A helical minibinder against a Bradymonadales protein tyrosine phosphatase

The target was a protein tyrosine phosphatase from Bradymonadales, possibly one domain of a larger protein.

Target sequence: MPTRRIICICTGNICRSPMAAALLRAKLGQQAVVISAGTLGLQGRPAAPFAQLAVEPFGASLDDHRSQGISVPLMRMADHVIVMSPRHSRHVLGLAPELQARLVELWNFDPERQTDGGIPDPVGQSREAFEHCCALIDRCLTTWLDTLPPI

Starting binder, 94 residues: SYRKAFDKLYEQLEKIVLEMQKEGLTPSVKKKLKKLTKTFESVYEKNLKKLEKKGDKEEVKFLKDIRDIFMEAMDENIARYAAKNKEEEEKKKQ

Backbone model:
Amino acid sequence: MPTRRIICICTGNICRSPMAAALLRAKLGQQAVVISAGTLGLQGRPAAPFAQLAVEPFGASLDDHRSQGISVPLMRMADHVIVMSPRHSRHVLGLAPELQARLVELWNFDPERQTDGGIPDPVGQSREAFEHCCALIDRCLTTWLDTLPPI
Amino acid sequence: SYRKAFDKLYEQLEKIVLEMQKEGLTPSVKKKLKKLTKTFESVYEKNLKKLEKKGDKEEVKFLKDIRDIFMEAMDENIARYAAKNKEEEEKKKQ
């Protein structure tokens, strides 16, 4: 069976990309292998507590998440490279320009068109801000998945 | 606000990490990291004093978390690429 390989990328790999990866795992189950990583290279940190709480209503979990840095080998194994902002796009393409065709600029999939410069970083903000960020990511992912052929 | 200043400092670190990923831990990278660390510590100390004076305990906690994450990310990358330099030197001896 074909399995989609997906990597979600943000800066620290403690807020946005872990939430995106957890949501995708809940949506796709065994149809995908989903990982996440950060451009800063932060290693071994758990997801932010409010990120862990925000994914729970979606049937997802971040209990086992530990941050990791991006690398060219890690990104090249993915069929889809999901990024949260234009700065992340530039970092990915700065390392591996050939990945342009696999790049998914997530904020472009918001059906409500409330974002035009990326998924806002909720770090240091309220539980409600994390909930709104998670819901935004969920909408974007749902819209993006609808563009893909069925497995 | 202080959050915007730290976002810019994080962006600068991110650019240096990209340079390290491409070129390794070079003397140029080391010089940039020393300069960035000095700037970061200056901005941190200034804002910590302001927040402590105001009694903004939650903001003080967040600012300390910002510093810890920044320093941890920097230290992890330095260690990673210092180890890579050592591996390259050992290969040349073989």

The target site comprised a helical face (Arg87, His88, His91, Gly94, Leu95), a loop running from Thr39 to Arg45, and further loop residues Thr11, Ile14, Ile70 and Val123 to Gln125. The binder met it with helices 1 and 3. All structures and outcomes here are model predictions, not experimental results. Each step was built on, and compared with, the best design so far, the working design. Substitutions always refer to the binder.

1. Upon Arg3Gln/Gln21Lys/Ile69Phe/Arg80Asn, the complex was predicted to form far less readily. Gln21, on helix 1, had hydrogen-bonded to the target's His91 and Ile70 backbone. On helix 3, Ile69 had rested against target Arg45, and Arg80 had bonded to the Gly41 backbone. The variant had no reliable pose, so the damage could not be traced to one substitution.

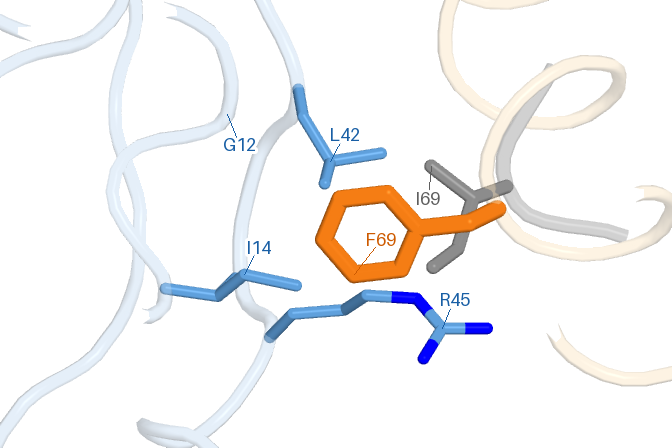
Ile69Phe overlaid near target Ile14, Leu42 and Arg45, with the old side chain gray, the new one orange and target residues blue. Only one of the repeated predictions is pictured each time, with dashes for its possible hydrogen bonds; a bond that most other predictions lack is treated as absent in the text.

2. Taken as a pair, Gln21Thr/Phe62Asn appeared roughly binding-neutral in the model. The shorter Thr21 gave up both hydrogen bonds but still touched target Leu95. On helix 3, Phe62 had covered target Val123 and Gly124, whereas Asn62 kept to Gly124 and bonded to its backbone. Gln21's hydrogen bonds thus looked dispensable, although the starting design was retained.

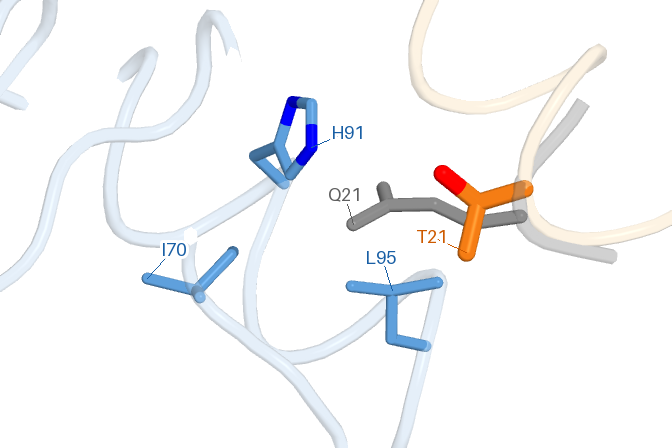
Gln21Thr with target Ile70, His91 and Leu95.

3. With Leu13Ala/Ala73Gly applied, predicted binding was greatly reduced. Leu13 had packed against target Leu40, which alanine scarcely reached. Position 73 only grazed target Leu40 and Leu42 before and after, but glycine tends to destabilize a helix. Lost hydrophobic cover, a looser helix 3, or both could have been responsible.

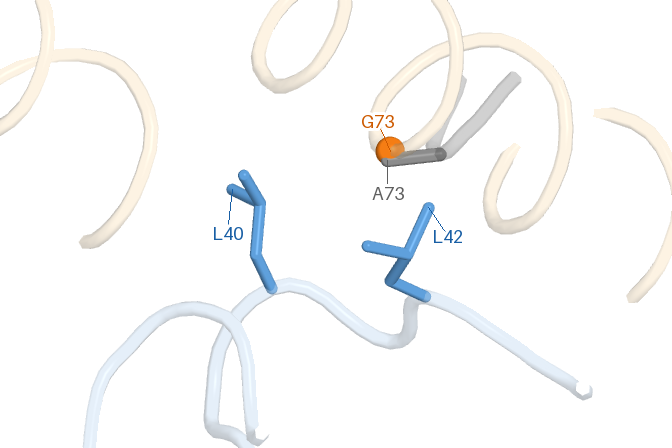
Ala73Gly with target Leu40 and Leu42.

4. Upon Leu13Phe/Gln21Lys/Lys22Ile/Asn77Lys, the modelled complex formed much less readily, and no dependable pose emerged. Leu13 and Asn77 had both held target Leu40, one by packing and the other by a hydrogen bond to its backbone. Longer side chains may have crowded that spot, and Lys21 may have suited the neighborhood of target His91 poorly, but neither possibility was tested alone.

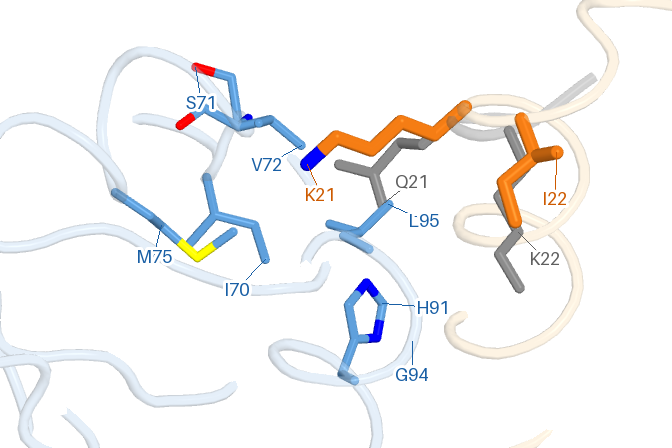
Gln21Lys/Lys22Ile overlaid near target Ile70, His91, Gly94 and Leu95.

5. Taken together, Glu11Leu/Leu18Arg/Gln21Asn/Phe62Met appeared to strongly disfavor predicted binding. Glu11 had lain against target Arg87, and Leu18 against His91 and Leu95. The binder could no longer be placed with confidence. Removing an acid beside an arginine and putting a charge on a largely nonpolar patch were both plausible causes.

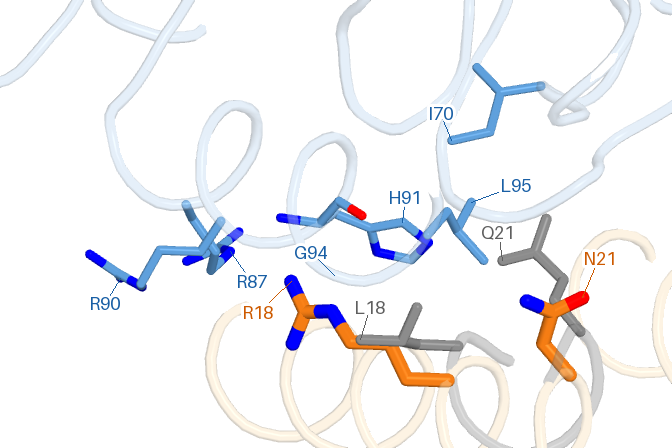
Leu18Arg/Gln21Asn overlaid near target Arg87, His91 and Leu95.

6. With Asp7Arg/Glu11Lys/Glu14Tyr/Leu18Ala applied, binding was expected to be reduced. Asp7 and Glu14 had formed salt bridges with target Arg87, and Glu14 had also bonded to Thr39. The binder now took a different pose, with Tyr14 at the target's Val123 backbone and Gln125, while positions 7, 11 and 18 made no lasting contact. Turning an acidic stripe basic probably drove helix 1 away from Arg87.

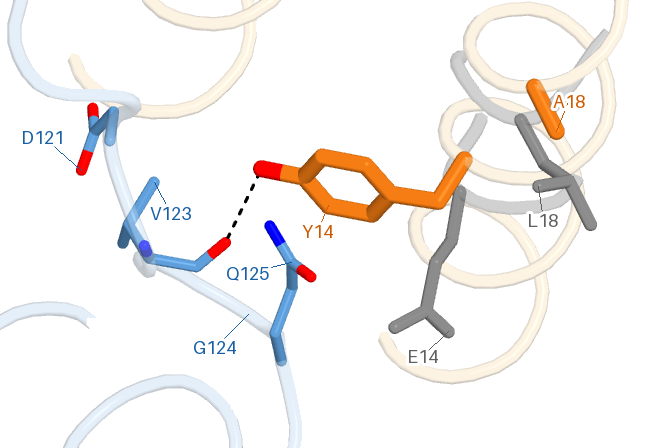
Glu14Tyr/Leu18Ala with target Val123, Gly124 and Gln125, the old binder overlaid.

7. Upon Tyr10Phe/Phe62Ala/Ile69Val/Asn77Ile, the complex was predicted to form less readily. Phe10 met target Leu40 as tyrosine had. However, Ala62 lost target Val123, Val69 only brushed Arg45, and Ile77 could not replace asparagine's hydrogen bond to the Leu40 backbone. The thinner grip of helix 3 seemed the likelier explanation.

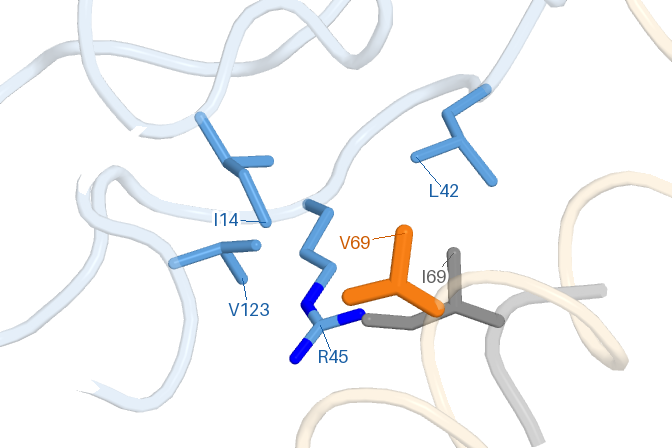
Ile69Val with target Ile14, Leu42 and Arg45.

8. As a set, Leu13Tyr/Glu14Asp/Val17Ala/Glu72Asp appeared to heavily disfavor binding in the model. Both shortened acids kept their salt bridges, Asp14 with target Arg87 and Asp72 with Arg45. Asp14 traded target Thr39 and Leu40 for His91, and Asp72 let go of Leu42. Tyr13 added hydrogen bonds to the target's Thr39 and Leu40 backbone, so the contacts did not readily explain so large a loss. Preserving charge was evidently not enough.

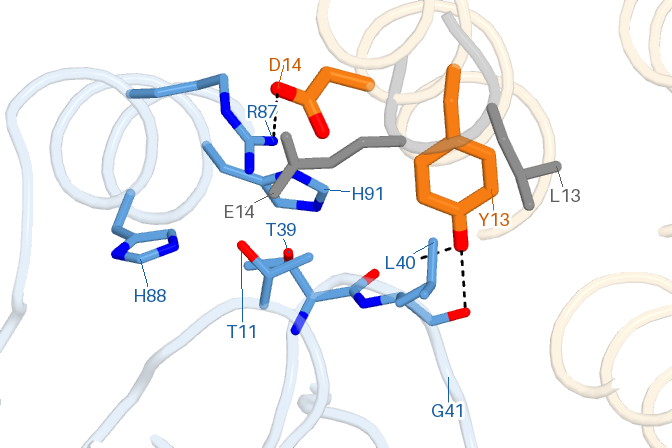
Leu13Tyr/Glu14Asp with target Thr39, Leu40, Arg87 and His91.

9. With Tyr10Phe/Leu18Tyr applied, predicted binding was enhanced. Phe10 stayed on target Leu40, while Tyr18 kept leucine's contacts with His91 and Leu95 and extended to Gly94. Glycine leaves a flat patch on a helix that an aromatic ring can cover, which may explain the gain, although the two substitutions were not separated. Binder Glu72 slipped off target Leu42, and Arg80 lost its bond to Gly41. This became the working design.

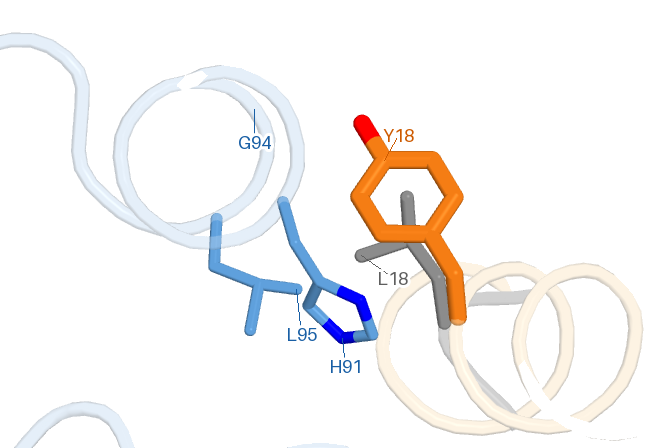
Leu18Tyr with target His91, Gly94 and Leu95.

10. Upon Gln21Asn/Ile66Leu/Glu72Gln/Glu76Gln, the modelled complex formed more readily. Gln72 exchanged a salt bridge with target Arg45 for a hydrogen bond, packed against Leu42 and Arg45, and bonded to the Gln43 backbone. Gln76 still lay on target Gln43 and now bonded to its backbone too. An amide can donate hydrogen bonds as well as accept them, which probably suited this exposed main chain. Asn21 kept target Leu95 but lost His91, and position 66 had no steady contact either way. All four substitutions were carried forward.

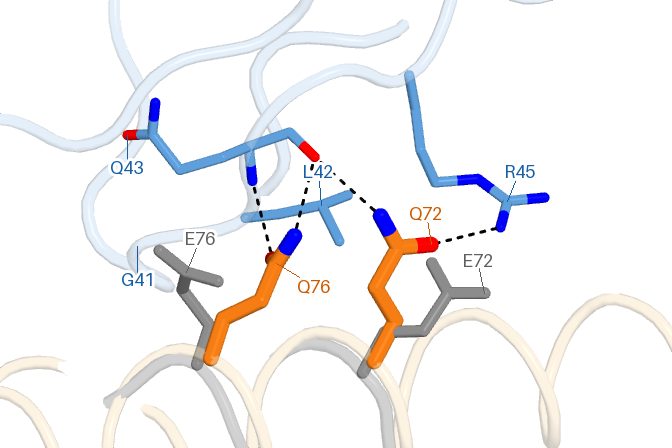
Glu72Gln/Glu76Gln with target Leu42, Gln43 and Arg45.

11. Taken as a pair, Glu14Ser/Ile69Val appeared to sharply disfavor predicted binding, leaving no credible pose. Glu14 had linked target Thr39 and Arg87, a job for which serine lacks both length and charge. Ile69 had lain against target Leu42 and Arg45. Val69 had still allowed a pose in step 7, in another background, so suspicion fell mainly on Ser14.

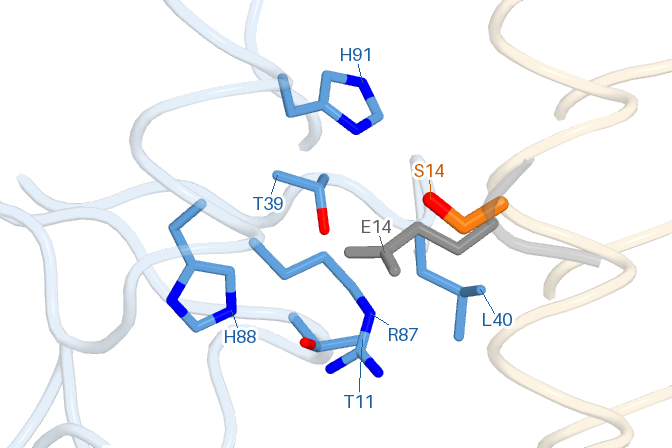
Glu14Ser overlaid near target Thr39, Leu40 and Arg87.

12. With Glu14Gln/Asp68Glu/Gln72Asn/Gln76Thr applied, binding was expected to be much reduced, and the pose became uncertain. Gln14 had glutamate's length but could not form the salt bridge with target Arg87. The shorter residues at 72 and 76 may also have fallen short of the target's Gln43 backbone. Asp68 had been only a marginal neighbor of target Arg45.

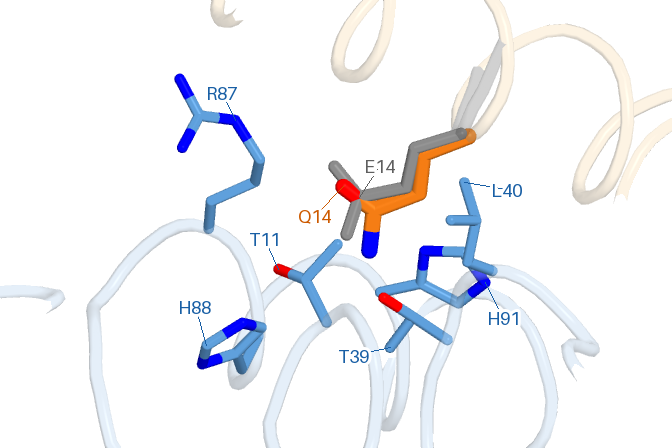
Glu14Gln overlaid near target Thr39, Arg87 and His88.

13. Upon Ala5Val/Phe62Asn, the complex was predicted to form about as readily. Position 5 stayed clear of the target. As in step 2, Asn62 traded packing on target Val123 for a bond to the Gly124 backbone. Binder Leu66 now reached Val123, while Gln72 lost its bond to target Gln43. The gains and losses apparently balanced, and the working design was unchanged.

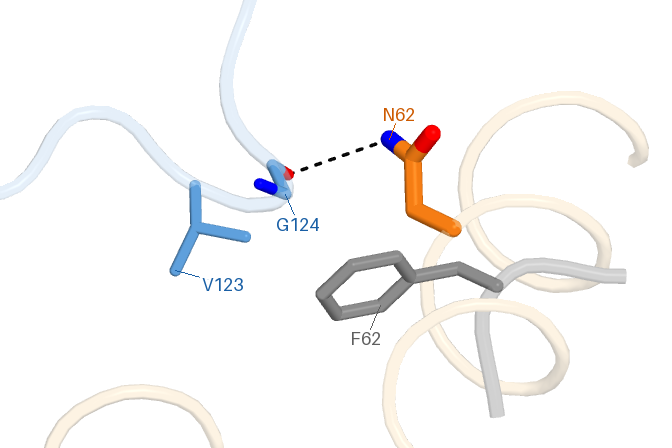
Phe62Asn with target Val123 and Gly124.

14. Taken together, Asn21Val/Gln76Leu appeared to strongly disfavor binding in the model. Val21 still touched target Leu95 and Leu76 still touched Gln43, but leucine could not bond to the backbone. Binder Val17 also lost target Leu40, Lys22 its bond to Gly94, and Ile69 its contact with Arg45. Replacing two amides with hydrocarbon seemed to loosen both helices.

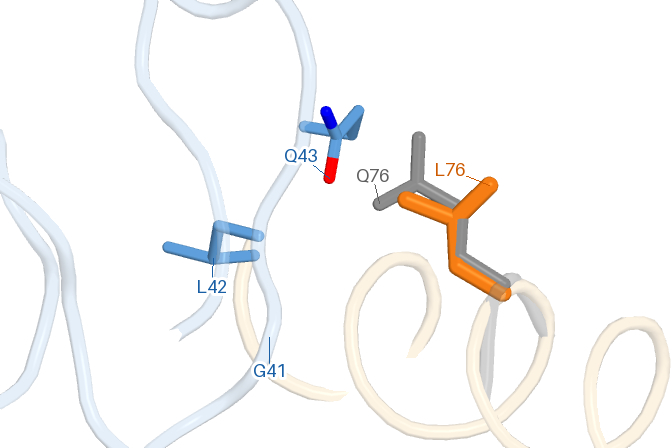
Gln76Leu with target Gly41, Leu42 and Gln43.

15. With Glu14Tyr/Asn21Asp/Gln72Phe/Gln76Asn applied, predicted binding was greatly reduced. No trustworthy pose was found. Tyr14 removed the carboxylate that had joined target Thr39 and Arg87, and Phe72 could not reproduce glutamine's hydrogen bonds to Gln43 and Arg45. Either might have sufficed, though the other two substitutions could not be excluded.

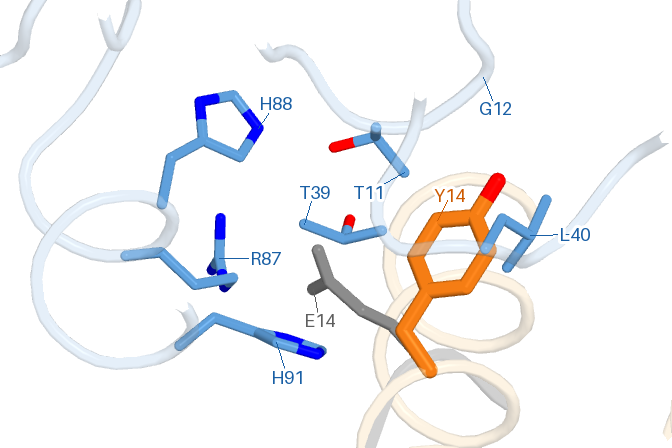
Glu14Tyr overlaid near target Thr39, Leu40 and Arg87.

The best design overall came from step 10 and carried Tyr10Phe/Leu18Tyr/Gln21Asn/Ile66Leu/Glu72Gln/Glu76Gln. It was predicted to bind far better than the starting design, with a confidently modelled interface.

Final sequence: SYRKAFDKLFEQLEKIVYEMNKEGLTPSVKKKLKKLTKTFESVYEKNLKKLEKKGDKEEVKFLKDLRDIFMQAMDQNIARYAAKNKEEEEKKKQ

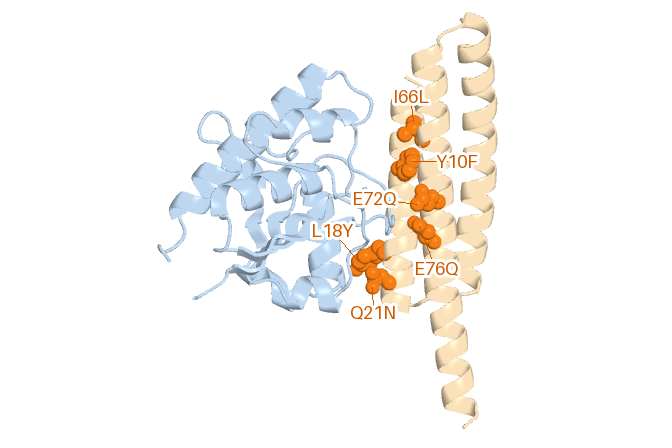
The whole final complex, with the target pale blue, the binder pale orange and side chains that differ from the start as orange spheres.

For this target, the predictions favored a glutamate at binder position 14, spanning target Thr39 and Arg87, with Glu11 as a second acidic partner for the arginine. Every variant that replaced Glu14 fared worse, though always alongside other substitutions. They also favored hydrophobic cover for target Leu40 and Leu42 from Phe10, Leu13, Val17, Ile69 and Ala73, and a tyrosine at 18 across target His91, Gly94 and Leu95. Along the target's Leu40 to Arg45 loop, neutral amides able to reach the backbone were preferred: Gln72, Gln76 and Asn77. Position 21 accepted a small, uncharged polar residue, and position 62 either phenylalanine or asparagine. The modelled results argued against positive charge facing target Arg87 and His91, against trimming the hydrophobic side chains, and against shortening the helix 3 amides or making them nonpolar.